User: What chemical problem does this site on the DUF551 domain-containing protein from Streptosporangiaceae pose for an antibody Fv?

Target: MSGMTAQTGVSWRPFDYEDKAATAPPTDRMVWIWETFEEGVDLGYFDGFTMRTAAGSDDCHVTHWAFMDVPPGPQS

Starting Fv: VH: QVQLLESGAELARPGASVKLSCKASGYTFAEYPMQWVRQRPGQGLEWIGAIVPGYGVTRYSQKFKGKATLTADTSSSTASMQLSSLASEDSAVYYCARMMPRDSYWGQGTSVTVSS VL: DIQMTQSPSSLSASLGGKVTITCKANQDISDNLAWYQHKPGKGPRLLIYYASNLASGISSRFSGSGSGRDYSFSISNLEPEDAATYYCLQTKKTPLTFGGGTKLEIK

Structure prediction before any mutation:
Amino acid sequence: MSGMTAQTGVSWRPFDYEDKAATAPPTDRMVWIWETFEEGVDLGYFDGFTMRTAAGSDDCHVTHWAFMDVPPGPQS
Amino acid sequence: QVQLLESGAELARPGASVKLSCKASGYTFAEYPMQWVRQRPGQGLEWIGAIVPGYGVTRYSQKFKGKATLTADTSSSTASMQLSSLASEDSAVYYCARMMPRDSYWGQGTSVTVSS
Amino acid sequence: DIQMTQSPSSLSASLGGKVTITCKANQDISDNLAWYQHKPGKGPRLLIYYASNLASGISSRFSGSGSGRDYSFSISNLEPEDAATYYCLQTKKTPLTFGGGTKLEIK
């Protein structure tokens, strides 16, 4: 069982800078990140080398990540 | 395969607003950030900001806060940038791009000319 | 903001030759540096990422090196198609910032 809860819709997975191969999300896929510099949720991705924020900067410290839900349909 | 097609050239008067669009194809639009960059005549490239289309999360260069507003419509795979209160220094070619460290894809650019 | 000082602003070189362009950051960017080629009427094209890695489909005639604050980019065996403006881009901190560009002309 994934540990995902109905309240959040996400299942947080640890990310370890010392074991990126085993803990990173799929490369170049946008995910939720738990970022400790700002102490909160942000959007980011693993670029094959490290975690980055959605703006493209690696100026972040990530401890967890979660798959994003499929975006809701566009509002008319 | 990845293509970004930008809207056509814009001619505007000072004080007006324009909305530029960037239609994406060849990838899952909502899953990648979209970046915007400009080049003023005779100048280099400047980063404006980025949007994550699925959640509407934006990041802006401080210089462009209040000038640029980024939006995205996932049903049409289209990112948009509205430029407000246009002035002559806003005349430039504006690019959308999906910039990732290992690969990037850019639109062809949209020329905006602001003249009195 | 991180400033990228790119030099030279322009240069001219002969077919088959080699050129080198530099970018210096005003603070450590830890290899968060890309090199782009830009031709009129087209979007920029990624050449080098993470300071020294060739982007997919890019000729090994292009190379990058450097670390910390100081980075270099070289093109060997110059071809007519290399005439373009080249930019470095730092991706360490927002706002992402480009160097001022180097216009390369081929004689």

Model: It mixes exposed hydrophobic side chains with many aspartates and an arginine, so a binder must cover greasy patches while satisfying nearby charges. All structures and binding outcomes here are computed predictions, not measurements. Numbering is sequential along each chain. Binder residues carry HC or LC, for heavy or light chain; unmarked residues are the target's.

User: The first round puts arginine in place of HC Tyr32, which rests on Asp28, and tyrosine in place of LC Thr94, which grazes Ala55 and Ser57. What happens?

Model: The calculation strongly disfavors the pair. No reliable pose emerges to show why.

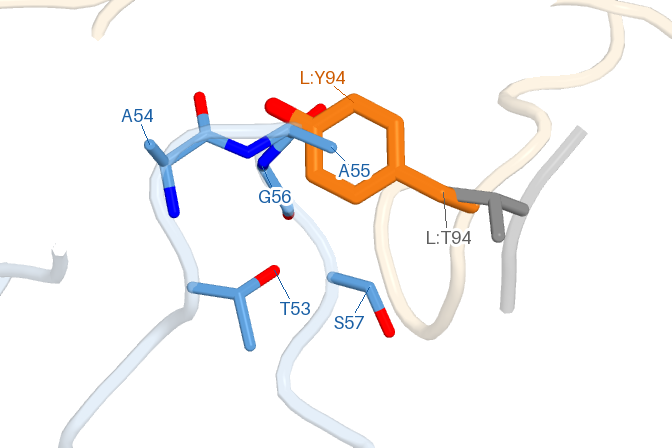
Tyrosine in place of LC Thr94, overlaid on the earlier pose near Ala55 and Ser57, with old side chain gray, new orange and target blue. These views use one predicted model apiece and draw its polar contacts as dashes; some don't hold up in repeat predictions, and the text doesn't count them.

User: What about glutamine in place of HC Gly54, which brushes Pro72, and lysine in place of HC Arg59, which pairs with Asp42 and touches Ala55?

Model: The calculation is indifferent, so the start stays. The glutamine reaches Met68, while the lysine keeps Ala55 without the salt bridge. Gain and loss may cancel.

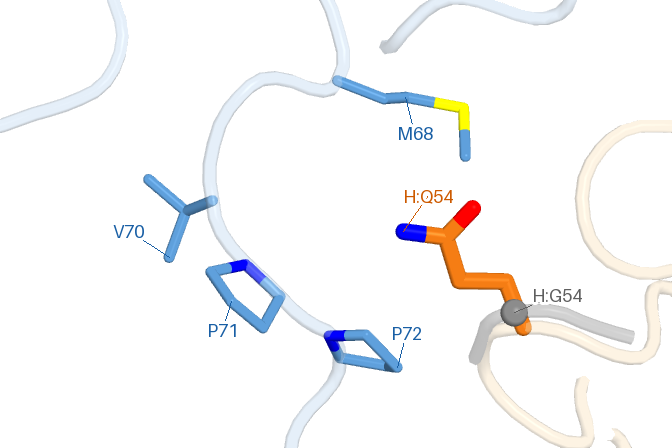
Glutamine in place of HC Gly54, near Met68 and Pro72.

User: And asparagine in place of HC Arg59, with glutamine in place of LC Thr91, whose side chain and backbone hydrogen-bond to Arg52?

Model: Again the prediction is about level. The Ala55 contact and the backbone bond to Arg52 survive, and the Asp42 salt bridge seems dispensable.

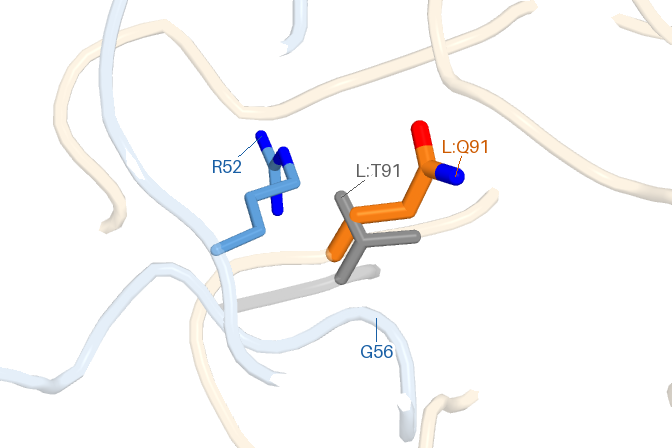
Glutamine in place of LC Thr91, near Arg52.

User: Next come leucine in place of HC Val52, threonine in place of LC Asn32 and tryptophan in place of LC Lys92.

Model: The valine touches Met30 and Leu43, the asparagine bonds to Arg52 and Asp58, and the lysine holds Ser57 and Asp58. Replacing them is heavily disfavored, with no dependable pose. Losing polar partners for Asp58 may contribute.

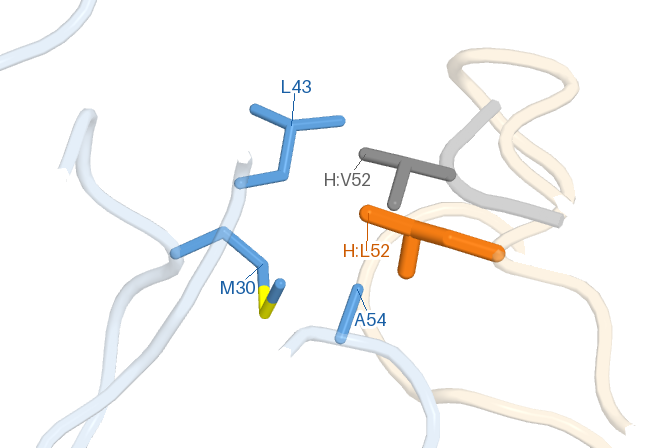
Leucine in place of HC Val52, near Met30 and Leu43.

User: How about aspartate in place of LC Asn32, isoleucine in place of LC Tyr49, which lies against Phe49, and valine in place of LC Thr94?

Model: This set is disfavored, and its pose is uncertain. The new aspartate might repel Asp58.

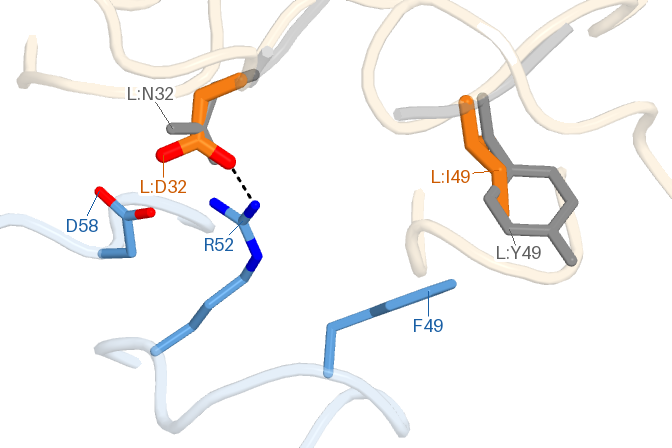
Aspartate in place of LC Asn32 and isoleucine in place of LC Tyr49, near Phe49, Arg52 and Asp58.

User: HC Pro101, in CDR-H3, sits against Tyr45, Asp47 and Arg52. What does serine in its place do?

Model: The calculation favors it, making this the best design so far. Serine hydrogen-bonds to Asp47 and Arg52, probably satisfying charged groups that proline could only cover.

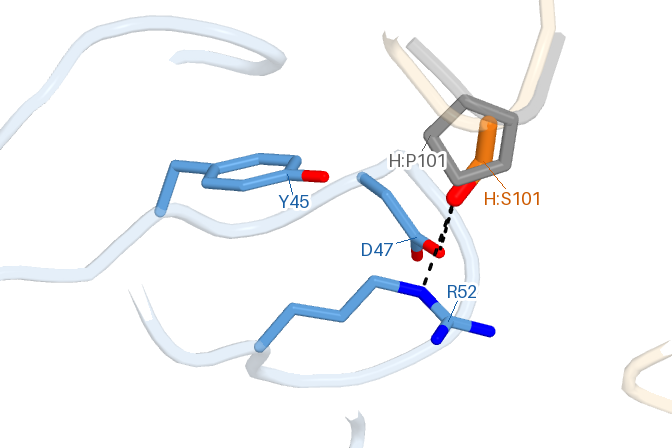
Serine in place of HC Pro101, near Tyr45, Asp47 and Arg52.

User: Now histidine in place of LC Tyr50, which bonds to Asp47 and Arg52 and touches Phe49, plus asparagine in place of LC Thr91, whose backbone holds Arg52?

Model: These are favored too, and both carry forward. The Phe49 contact and backbone bond remain, though histidine lacks the tyrosine's hydrogen bonds. HC Ser101 trades its Arg52 bond for a backbone bond to Tyr45, and LC Lys92 adds one to Asp58. The benefit may lie in this resettling.

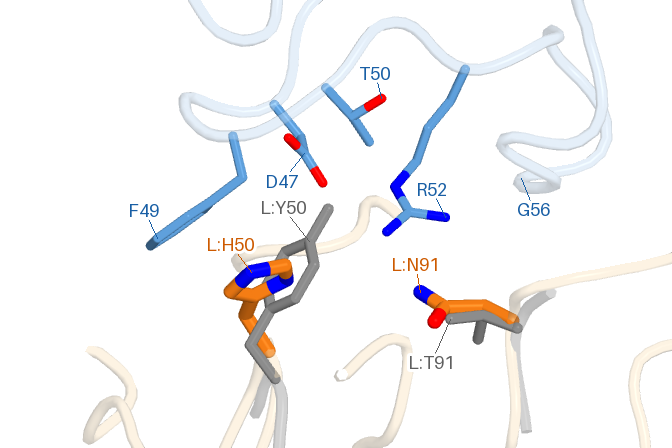
Asparagine in place of LC Thr91 and histidine in place of LC Tyr50, near Asp47, Phe49 and Arg52.

User: What of arginine in place of HC Tyr55, glycine in place of HC Arg59 and phenylalanine in place of HC Arg102?

Model: The tyrosine covers Trp32, Leu43 and Met68, while the arginines now touch Ala55 and pair with Asp28, respectively. The calculation disfavors the trio. New contacts form with Val41, Asp42, Tyr45 and Asp47, but apparently cannot repay the lost Met68, Ala55 and Asp28 interactions.

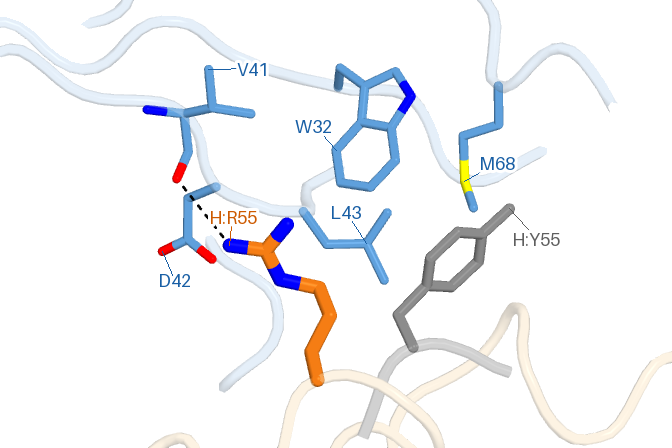
Arginine in place of HC Tyr55, near Trp32, Asp42, Leu43 and Met68.

User: Consider phenylalanine in place of HC Val52, now touching Leu43, with asparagine in place of HC Ser101 and aspartate in place of LC Asn91.

Model: That is sharply disfavored. The phenylalanine adds Met30 and Met68, and the aspartate pairs with Arg52. However, HC Asn101 keeps only a bond to Asp47, perhaps fitting less snugly than serine.

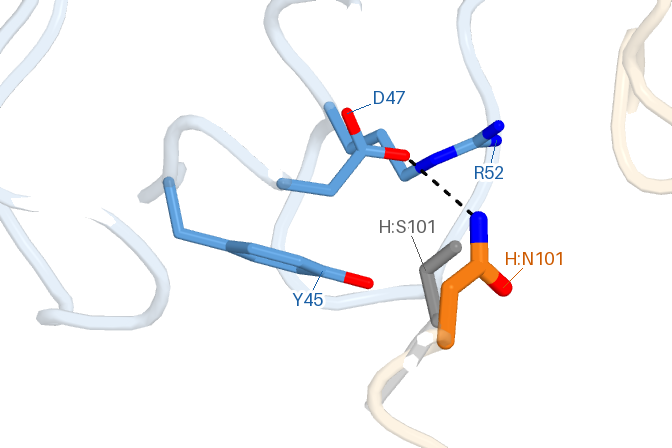
Asparagine in place of HC Ser101, near Tyr45, Asp47 and Arg52.

User: Suppose those HC Ser101 and LC Asn91 changes come instead with valine in place of HC Arg102, the partner of Asp28?

Model: The calculation again disfavors them strongly. Valine finds no stable contact, and HC Asn101 holds only the Asp47 backbone, so CDR-H3 seems to lose much of its grip.

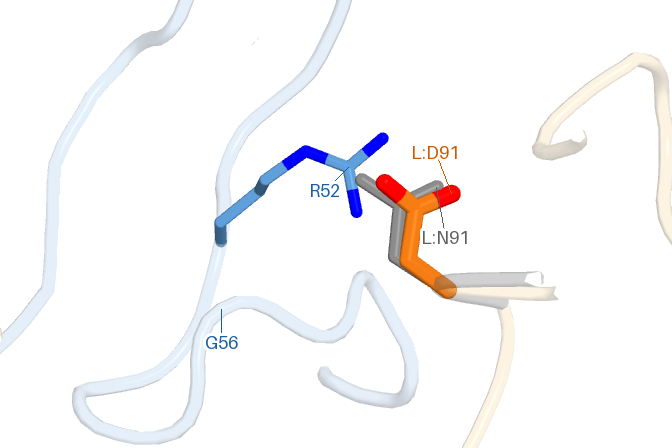
Aspartate in place of LC Asn91, near Arg52 and Gly56.

User: And aspartate in place of LC Asn91 alone, where the backbone bonds to Arg52?

Model: It is disfavored, though less severely. A salt bridge to Arg52 forms, but HC Ser101 lets go of Tyr45 and Arg52, and LC Lys92 releases Ser57. The new charge pair may cost more in disturbed neighbors than it earns.

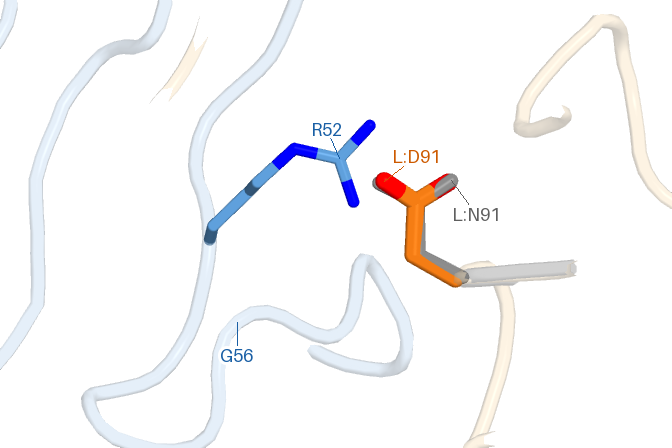
Aspartate in place of LC Asn91, beside Arg52.

User: HC Met100 lies against Asp28 and Tyr45. How does tyrosine in its place fare?

Model: The calculation disfavors it by a wide margin. Tyrosine touches the same residues, yet HC Ser101 loses Tyr45 and Arg52. The rigid ring probably displaces the loop where flexible methionine fits.

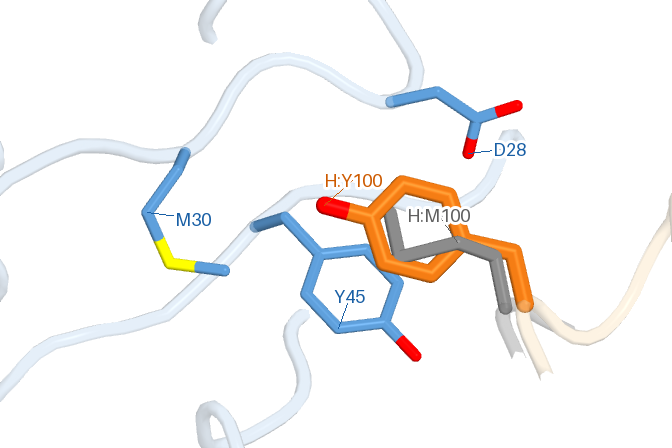
Tyrosine in place of HC Met100, near Asp28, Met30 and Tyr45.

User: What about isoleucine in place of HC Met100, together with aspartate in place of LC Asn91?

Model: The pair is disfavored, as the aspartate is alone, so isoleucine's share is unclear. It keeps methionine's contacts, while HC Ser101 turns from Tyr45 and Asp47 toward Asp28.

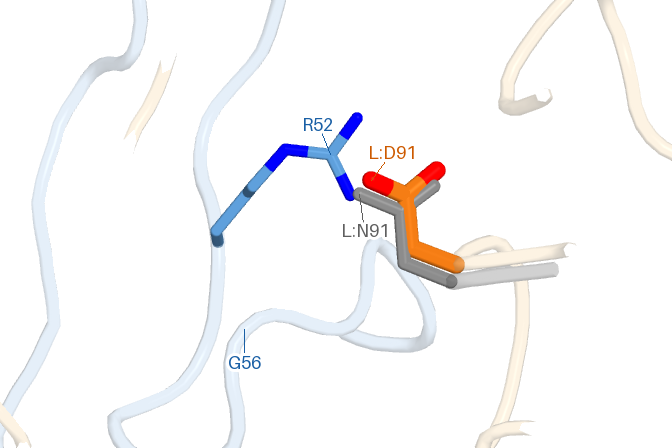
Aspartate in place of LC Asn91, with Arg52 and Gly56.

User: Then tryptophan in place of HC Ser101, aspartate in place of LC Asn91 and proline in place of LC Thr94?

Model: Serine's bonds to Tyr45 and Asp47 are at stake, and the result is strongly disfavored. No trustworthy pose forms; tryptophan may be too bulky here.

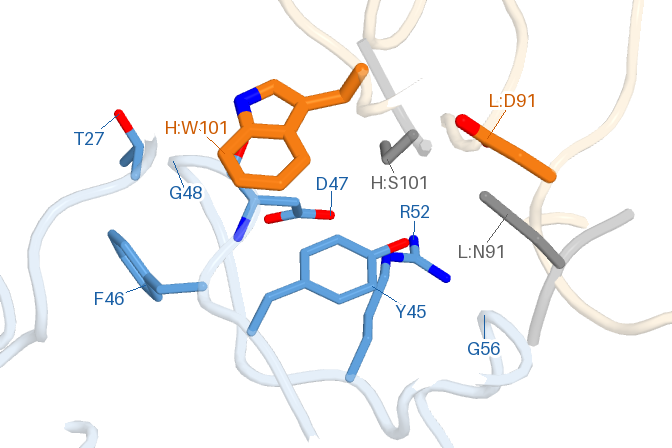
Tryptophan in place of HC Ser101 and aspartate in place of LC Asn91, near Tyr45, Asp47 and Arg52.

User: Take lysine in place of HC Ser101, glutamine in place of LC Asn32 and phenylalanine in place of LC Tyr49, all along the stretch from Tyr45 to Asp58.

Model: The calculation heavily disfavors them and settles on no pose. Crowding by lysine is plausible, but no change is isolated.

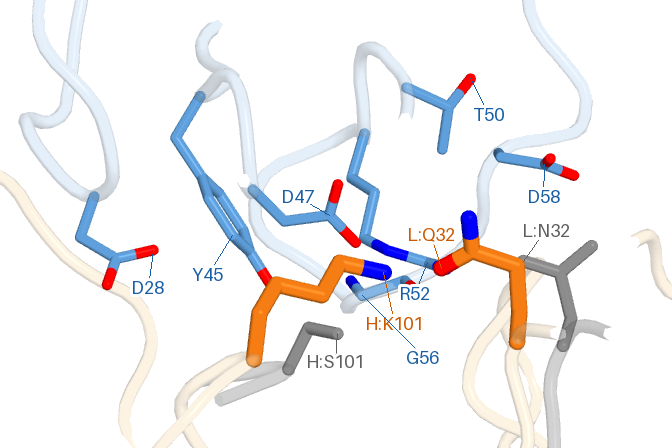
Lysine in place of HC Ser101 and glutamine in place of LC Asn32, overlaid on the earlier pose near Asp47, Arg52 and Asp58.

User: And asparagine in place of HC Arg102, paired with Asp28, plus serine in place of LC Thr94, skimming Ala55 and Ser57?

Model: This round is disfavored. The serine's backbone bonds to Asp59, but asparagine only grazes Asp47, and HC Met100 also leaves Asp28. Abandoning that aspartate is the likely cost.

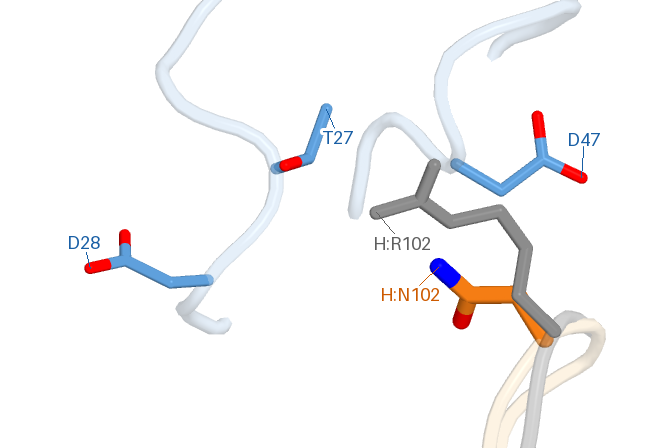
Asparagine in place of HC Arg102, near Asp28 and Asp47.

User: What about tyrosine in place of HC Arg59, arginine in place of LC Asn32 and histidine in place of LC Tyr49?

Model: The old residues contact, in order, Ala55, Arg52 with Asp58, and Phe49. The calculation favors the changes, and all are kept. Tyrosine bonds to Asp42 and covers Ala54 and Ala55. Arginine pairs with Asp58 and bonds to Thr50, despite the like charge of nearby Arg52. Histidine keeps Phe49, and LC His50 gains bonds to Asp47 and Arg52. This fuller polar network probably helps, though the credit cannot be divided.

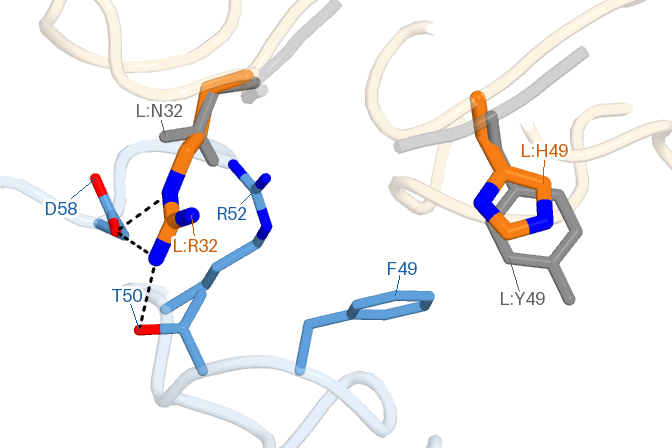
Arginine in place of LC Asn32 and histidine in place of LC Tyr49, near Phe49, Thr50, Arg52 and Asp58.

User: Which design is best overall?

Model: This last one, strongly favored over the start, with a confidently predicted interface. It carries HC Tyr59 and Ser101, and LC Arg32, His49, His50 and Asn91.

Final Fv: VH: QVQLLESGAELARPGASVKLSCKASGYTFAEYPMQWVRQRPGQGLEWIGAIVPGYGVTYYSQKFKGKATLTADTSSSTASMQLSSLASEDSAVYYCARMMSRDSYWGQGTSVTVSS VL: DIQMTQSPSSLSASLGGKVTITCKANQDISDRLAWYQHKPGKGPRLLIHHASNLASGISSRFSGSGSGRDYSFSISNLEPEDAATYYCLQNKKTPLTFGGGTKLEIK

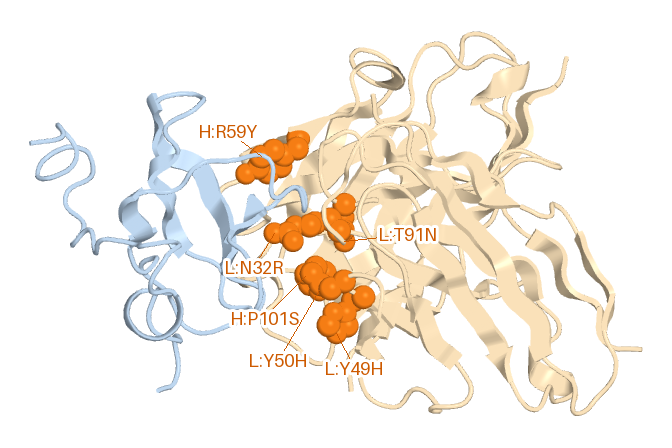
The final complex, target pale blue and binder pale orange, with changed side chains as orange spheres.

User: So what does this target want?

Model: The predictions favor a small hydrogen-bonding residue at HC 101 beside Tyr45 and Asp47, with flexible methionine at HC 100. The preferred design also sets positive side chains at HC 102, LC 32 and LC 92 against Asp28 and Asp58, and neutral polar ones at LC 50 and LC 91 around Arg52. Rings cover the hydrophobic patches: HC Tyr55 on Trp32, Leu43 and Met68, HC Tyr59 on Ala54 and Ala55, and the LC histidines on Phe49.

The clearest things to avoid are tyrosine at HC 100 and aspartate at LC 91, despite its salt bridge. Larger residues at HC 101 and uncharged ones at HC 102 also look unfavorable, though they appear only alongside other changes.